The target was a YARHG domain-containing protein from Hymenobacter, possibly a single domain of it.

Target sequence: MSSSVDKGQLEVGARTGKLADYYEGNYSQASYKVLKPAELTRYTQEKLTLMRNEVFARYGYTFSKNEKLRLYFTKKEWYQAEKVSLDLVLTPIEKKNLLTIQSGEAQATLAK

Starting nanobody, numbered sequentially along the chain: EVQLVESGGGLVQAGGSLRLSCVASGIKYKDSQMAWYRQPPGNERDWVATILEDLTDYADSVKGRFTVSRDNAKNTLYLQMNSLEPEDTATYYCWDLTDDIWGQGTLVTVSS

Structure prediction before any mutation:
């Protein structure tokens, strides 16, 4: 099956006029935009955790070892769990963002 | 059943080096975002380092001194700690952020 985020995926989104239309969920920017740490300070630790895991959920990650996330994502109309463990083909943007989001999660606990 | 087991902690003199290991059973590290955290005596857990595939990130306090890495064939996460300082004294934990699983910790004591 074709990769979810390569071979000019951004060009296809440009044809529809909205990059967000290619990425499901509440935090689609994590897949198409390089996030800056300052942009993340407005989110709670819980929301950052959901934002980070939503990237995996868009690839169909099952969260079989994390019941809270599994239940959260199975309620989403767009979520389709893959029964077979897949090699994630994370884009450079997604990989960088996953690290940035986790750093923001760590800093969110310190803001108290 | 999934378990993360840290090892390699101990007593070391300031300026010394130590390598921590975190061995996983029941999961595959290659697809997970993994981190090291530490808990100094009487304090909360602090983020140390994160790895996702070939990308890493570090807390400012350990940059240049600590290196996170992994060996996917051995399902093992490593933390190489150099130029240790008494302030690095803590219980070190590995965390599988993708599956939200923590190890039990390994104590590192850095004496002056």
């Amino acid at each position: 099956m074709s990769s979810s985020v390569d071979k000019g995926q951004l060009e296809v989104g440009a044809r529809t006029g909205k990059l967000a239309d290619y990425y499901e969920g509440n935090y689609s920017q994590a897949s198409y935009k390089v996030l800056k740490p300052a942009e993340l300070t407005r989110y709670t630790q819980e929301k950052l955790t959901l934002m980070r895991n939503e990237v995996f959920a868009r690839y169909g990650y099952t969260f079989s070892k994390n019941e809270k996330l599994r239940l959260y994502f199975t309620k989403k109309e767009w979520y389709q769990a893959e029964k077979v463990s897949l090699d994630l083909v994370l884009t450079p943007i997604e990989k960088k963002n996953l690290l940035t989001i986790q750093s923001g999660e760590a800093q969110a606990t310190l803001a108290k | 059943e999934v378990q993360l087991v840290e090892s390699g902690g101990g007593l070391v003199q300031a300026g010394g080096s130590l390598r921590l290991s975190c061995v996983a059973s029941g999961i595959k590290y290659k697809d997970s975002q993994m981190a090291w955290y530490r808990q100094p005596p009487g304090n909360e857990r602090d983020w140390v380092a994160t790895i996702l595939e070939d990308l890493t990130d570090y807390a400012d306090s350990v940059k240049g001194r600590f290196t996170v890495s992994r060996d996917n064939a051995k399902n093992t996460l490593y933390l190489q700690m150099n130029s240790l300082e008494p302030e690095d004294t803590a219980t070190y934990y590995c965390w599988d952020l993708t599956d939200d699983i923590w190890g039990q910790g390994t104590l590192v004591t850095v004496s002056s």

All structures and effects on binding described here were predicted computationally, and none was measured.

## Step 1: Leu97 to Gln

In the binder's CDR3, Leu97 lay against target Arg52 and Gln102, its backbone hydrogen-bonded to Arg52. Predicted binding deteriorated after the change to Gln, and the starting design remained the parent. The glutamine could not be placed with confidence, so a preference for a nonpolar side chain was only a tentative inference.

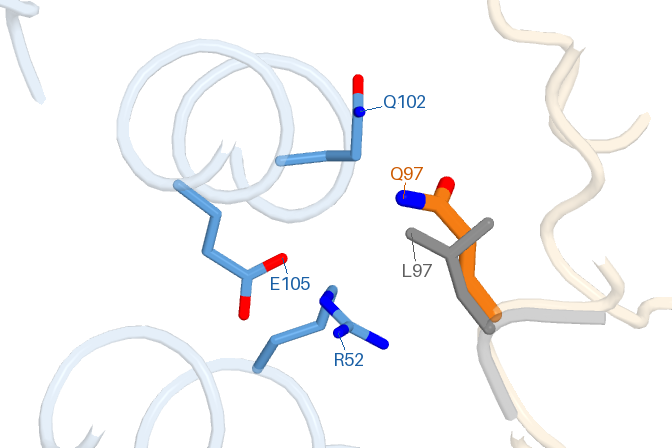
Leu97 to Gln beside target Arg52, Gln102 and Glu105, with the old side chain gray, the new one orange and target residues blue. The close-ups each come from a single predicted structure, whose polar contacts are dashed; a bond that most other predictions lack is treated as absent in the text.

## Step 2: Glu53 to Ser

Binder Glu53, in CDR2, rested on target Lys95 and formed a salt bridge with it. With Ser here, modelled binding improved, and the change was carried forward. Serine still touched Lys95 and hydrogen-bonded to it, suggesting that a small polar group could serve this lysine without an opposing charge.

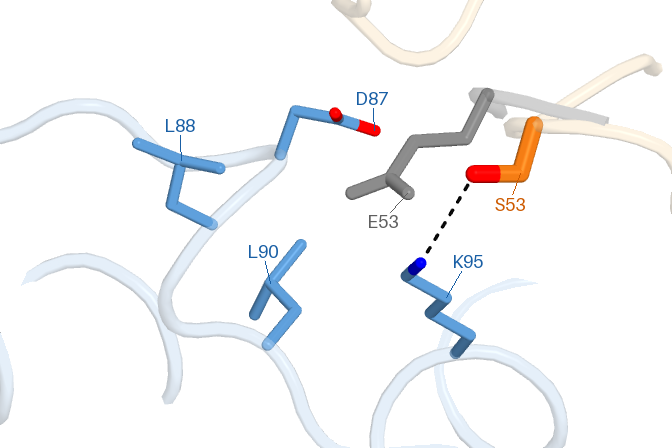
Ser replacing Glu53, near target Leu90 and Lys95.

## Step 3: Leu52 to Val

Leu52 of the binder's CDR2 contacted target Lys95, Leu98 and Leu99. The Val variant was predicted to bind more loosely than the parent and was discarded. Valine kept both leucines but lost Lys95, probably because its shorter, branched shape fitted this helical surface less well.

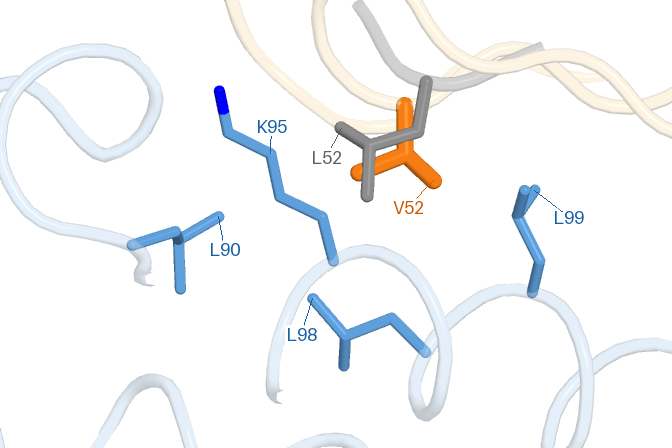
Leu52 to Val among target Leu90, Lys95, Leu98 and Leu99.

## Step 4: Asp57 to Asn

Binder Asp57, also in CDR2, only grazed target Leu99 and Ser103. Once Asn was introduced, the computed interaction strengthened, and this design became the parent. Asparagine was equally peripheral, and binder Trp47 lost its hydrogen bond to target Gln102. The contacts did not explain the gain, although removing a charge near a leucine may have helped.

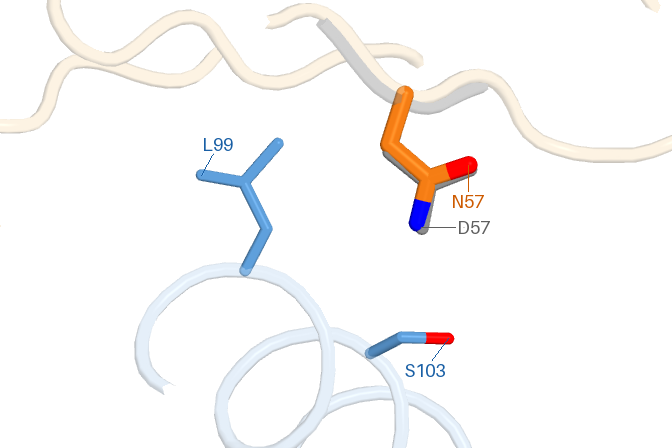
Asp57 to Asn, with target Leu99 and Ser103.

## Step 5: Asp100 to Gly

Asp100, in the binder's CDR3, touched and hydrogen-bonded to target Asn66. Predicted binding declined after the change to Gly, which was not kept. Glycine made no lasting contact with the target, and its flexibility may have unsettled a loop shape that aspartate supported.

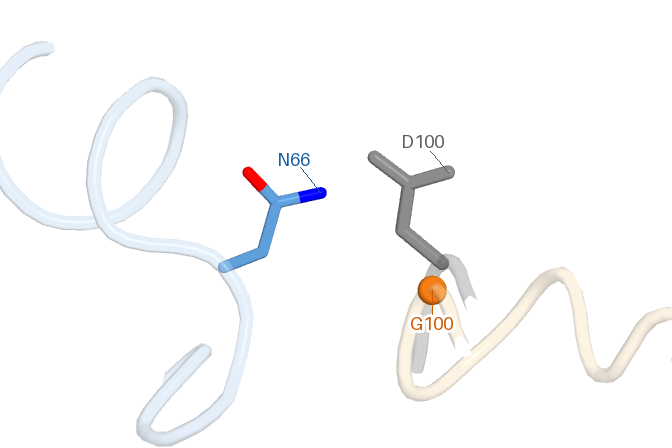
Gly replacing Asp100 opposite target Asn66.

## Step 6: Thr98 to Leu

Binder Thr98, in CDR3, sat against target Phe56. With Leu, modelled binding became stronger, and the change entered the parent. Leucine reached both Phe56 and Tyr61, plausibly covering this aromatic patch better than the small, polar threonine. In CDR1, binder Tyr29 moved from target Tyr61 and Val84 to Leu88, hydrogen-bonding to its backbone, while binder Leu52 gained contact with target Leu90.

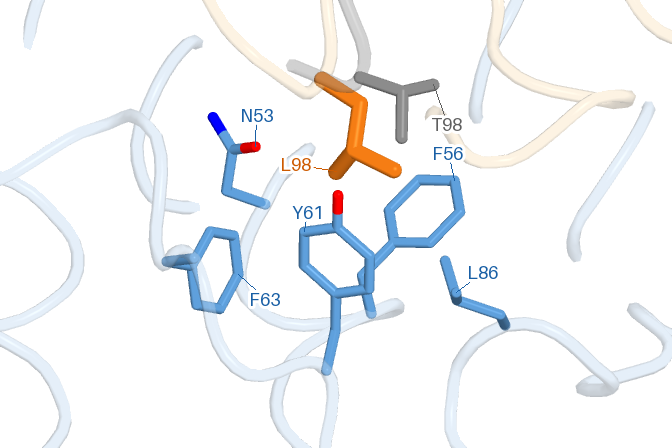
Thr98 to Leu beside target Phe56, Tyr61 and Phe63.

## Step 7: Gln33 to Phe

Gln33 of the binder's CDR1 lay on target Leu98 and hydrogen-bonded to its backbone. The Phe variant was predicted to be about as tight as the parent, which was retained. The ring contacted target Phe56, Leu98 and Gln102. This broader packing perhaps offset the loss of the hydrogen bond and of binder Tyr29's contacts with target Leu86 and Leu88.

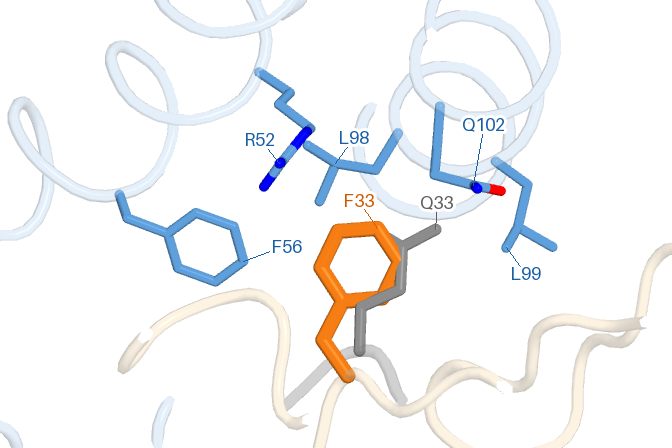
Gln33 to Phe, with target Phe56, Leu98 and Gln102.

## Step 8: Leu52 to Ile

Binder Leu52 now spanned target Leu90, Lys95, Leu98 and Leu99. Once Ile was substituted, the predicted interaction weakened, so leucine stayed. Like valine, isoleucine held only the target's Leu98 and Leu99, and binder Tyr29 and Gln33 lost hydrogen bonds to the target backbone. Since the isomers are equal in size, shape was the likely cause.

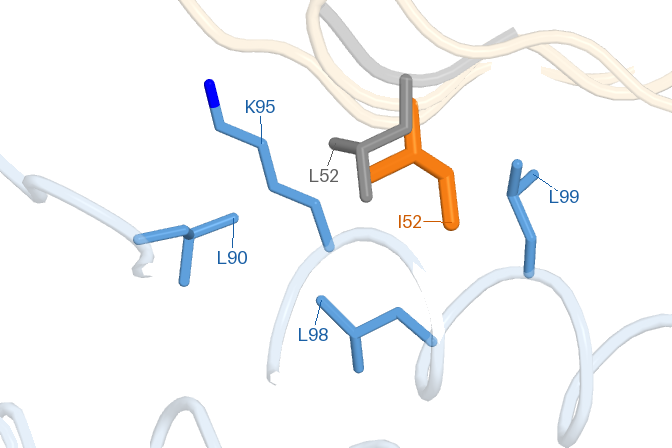
Ile replacing Leu52 near target Leu90, Lys95, Leu98 and Leu99.

## Step 9: Leu97 to Glu

Binder Leu97 still bridged target Arg52 and Gln102. Computed binding deteriorated sharply after the change to Glu, and it was rejected. Glutamate formed a salt bridge with Arg52 and touched target Phe56, but gave up the backbone hydrogen bond and the Gln102 contact. Together with the glutamine result, this suggested that the site favored nonpolar packing despite the neighboring positive charge.

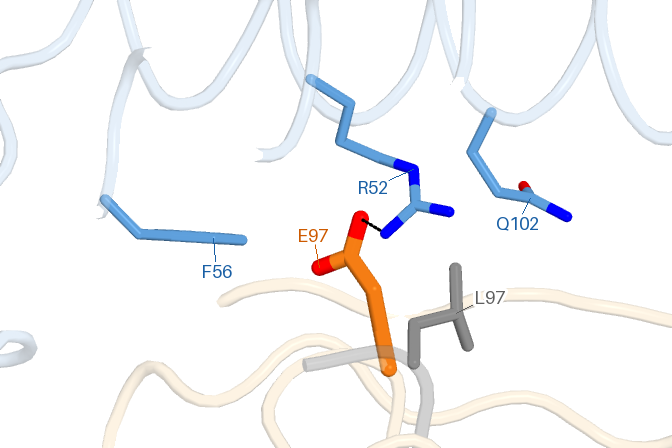
Leu97 to Glu among target Arg52, Phe56 and Gln102.

## Step 10: Thr56 to Ile

Thr56, in the binder's CDR2, made only glancing contact with target Leu99. With Ile, predicted binding worsened, and the parent stood. Isoleucine came no further into the interface, so its added hydrophobic surface apparently found no partner. Binder Tyr29 lost target Leu86 and Leu88, but that had also happened without a net penalty in step 7, leaving the cause uncertain.

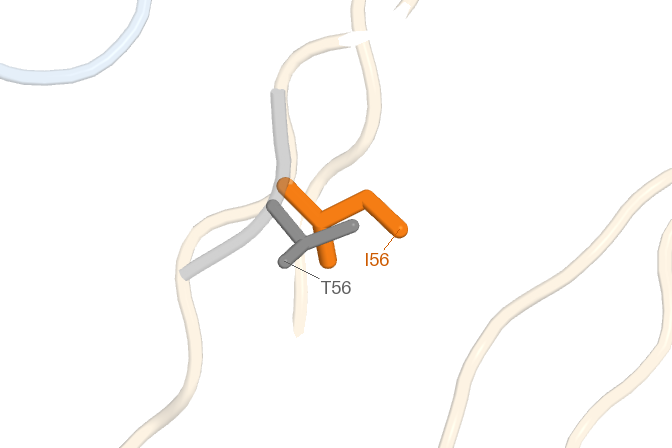
Thr56 to Ile, with no target residue close enough to be drawn.

## Step 11: Asp31 to Leu

Binder Asp31, in CDR1, had no persistent contact with the target. The Leu variant was predicted to bind much more loosely and was set aside. Leucine made no steady contact either. Binder Lys30 gained a salt bridge with target Asp87, while binder Tyr29 left target Leu88 and binder Val2 left target Lys65. The effect was presumably indirect, perhaps acting through the conformation of CDR1.

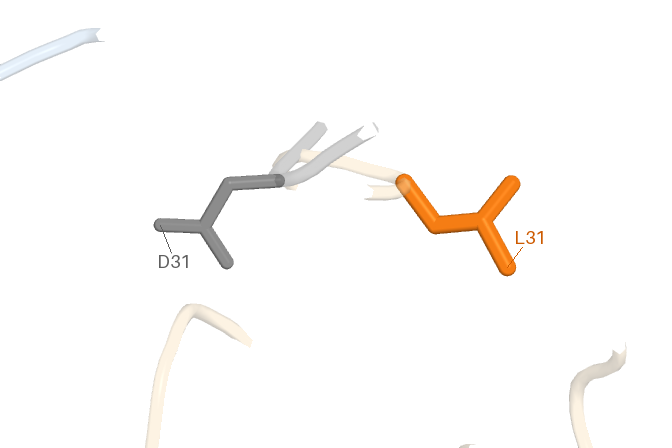
Leu replacing Asp31, with no target residue near enough to be shown.

## Step 12: Asp100 to Glu

In this parent, binder Asp100 only brushed target Asn66. Once Glu was introduced, the modelled interaction weakened greatly, and aspartate was retained. Glutamate hydrogen-bonded to Asn66, while binder Tyr29 lost target Leu86 and Leu88. These contacts hardly accounted for so large a decline. With glycine also disfavored, aspartate's particular geometry seemed to matter more than charge or bonding to Asn66.

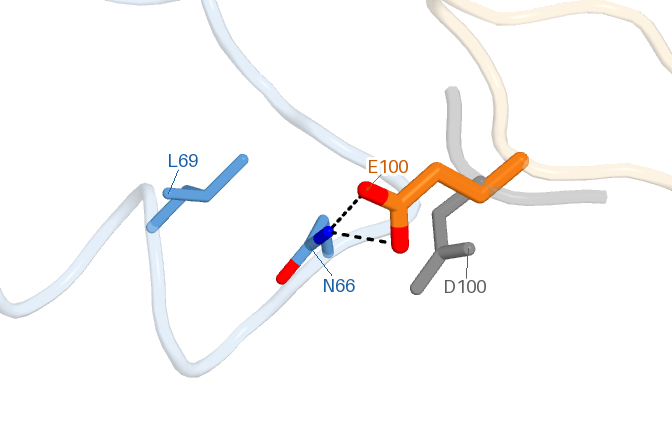
Asp100 to Glu beside target Asn66 and Leu69.

## Step 13: Thr50 to His

Thr50 of the binder's CDR2 nestled against target Leu99 and Gln102 and hydrogen-bonded to the latter. Predicted binding fell steeply after the change to His, which was dropped. Histidine reproduced those contacts, although binder Tyr29 again lost target Leu86 and Leu88. The local contacts offered no explanation, but the bulkier ring may have disturbed how the binder sat on the helix.

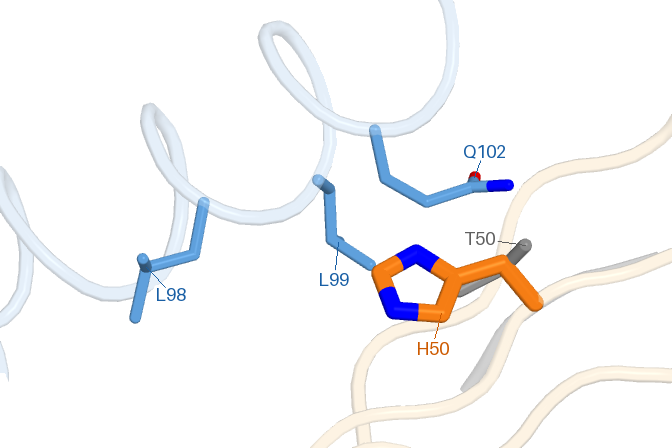
Thr50 to His, with target Leu98, Leu99 and Gln102.

## Step 14: Gln33 to Met

Binder Gln33 retained its packing and hydrogen bond with target Leu98. With Met in its place, computed binding stayed roughly where it was, and the parent was unchanged. Methionine spread across target Arg52, Leu98, Leu99 and Gln102. As with phenylalanine, wider packing appeared to compensate for the hydrogen bond without bettering it.

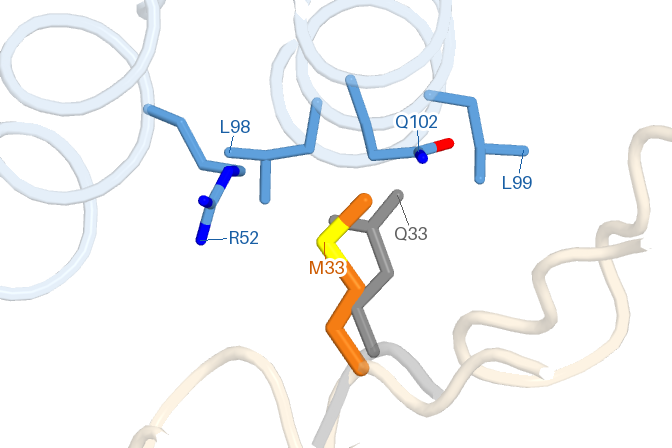
Met replacing Gln33 among target Arg52, Leu98, Leu99 and Gln102.

## Step 15: Leu52 to Met

Binder Leu52 occupied the patch formed by target Leu90, Lys95, Leu98 and Leu99. The Met variant was expected from its model to bind less tightly and was not adopted. Methionine kept Lys95, unlike valine and isoleucine, but missed Leu90, and binder Tyr29 lost target Leu86 and Leu88. Hydrophobicity alone thus seemed insufficient without leucine's forked tip.

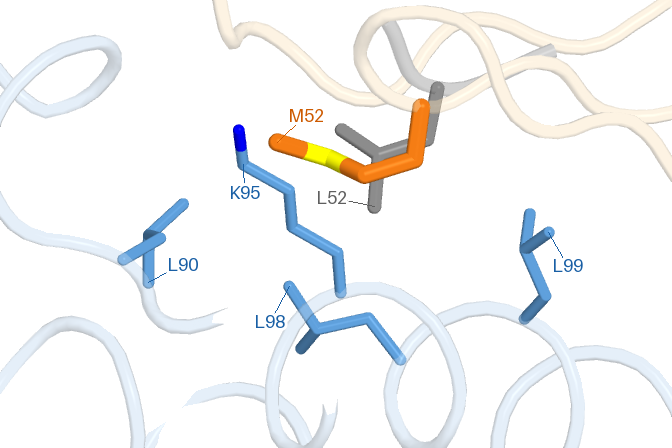
Leu52 to Met, with target Leu90, Lys95, Leu98 and Leu99.

## Step 16: Leu98 to Phe

The binder's Leu98 rested on target Phe56 and Tyr61. Once Phe was introduced, the predicted interaction weakened, and leucine was kept. Phenylalanine still touched Phe56 but traded packing on Tyr61 for a hydrogen bond from its own backbone. Neighboring binder Leu97 lost its bond to target Arg52, suggesting that the larger, rigid ring shifted CDR3.

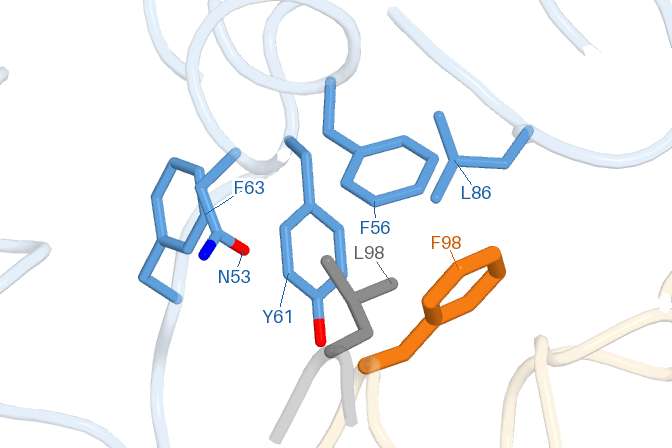
Leu98 to Phe beside target Phe56, Tyr61 and Phe63.

## The resulting design

The best design combined Glu53 to Ser, Asp57 to Asn and Thr98 to Leu. It was predicted to bind far better than the starting nanobody, with moderate confidence in the modelled interface.

Final sequence: EVQLVESGGGLVQAGGSLRLSCVASGIKYKDSQMAWYRQPPGNERDWVATILSDLTNYADSVKGRFTVSRDNAKNTLYLQMNSLEPEDTATYYCWDLLDDIWGQGTLVTVSS

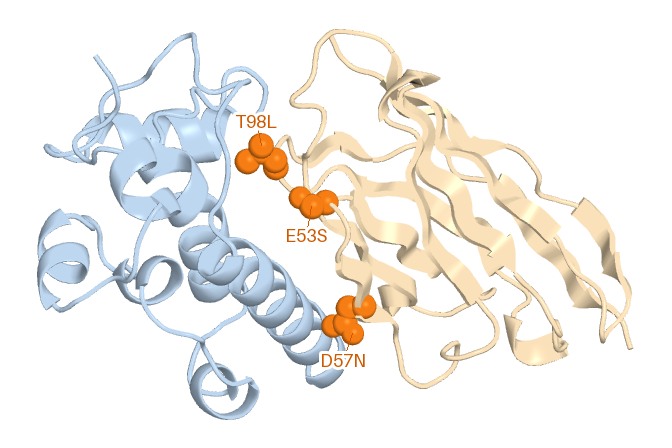
The final complex, with the target pale blue, the binder pale orange and the side chains that differ from the start as orange spheres.

## What the predictions favored

The interface centered on the target helix bearing Lys95, Leu98, Leu99 and Gln102. Against it, the predictions favored leucine at binder position 52, serine over glutamate at 53, compact threonine at 50 and neutral asparagine at the peripheral 57. Position 33 accepted glutamine, phenylalanine or methionine. In CDR3, leucine was preferred at 97, against target Arg52, and at 98, against target Phe56 and Tyr61. Binder Val2, Tyr29, Tyr37, Trp47, Leu55 and Asp99 also made contacts but were never varied.

The predictions argued against polar replacements at binder position 97, other hydrophobic shapes at 52, and bulky rings at 50 or 98. They also favored keeping Asp31, Thr56 and Asp100, although these scarcely touched the target. Overall, they rewarded closely fitting nonpolar side chains more reliably than added salt bridges or hydrogen bonds.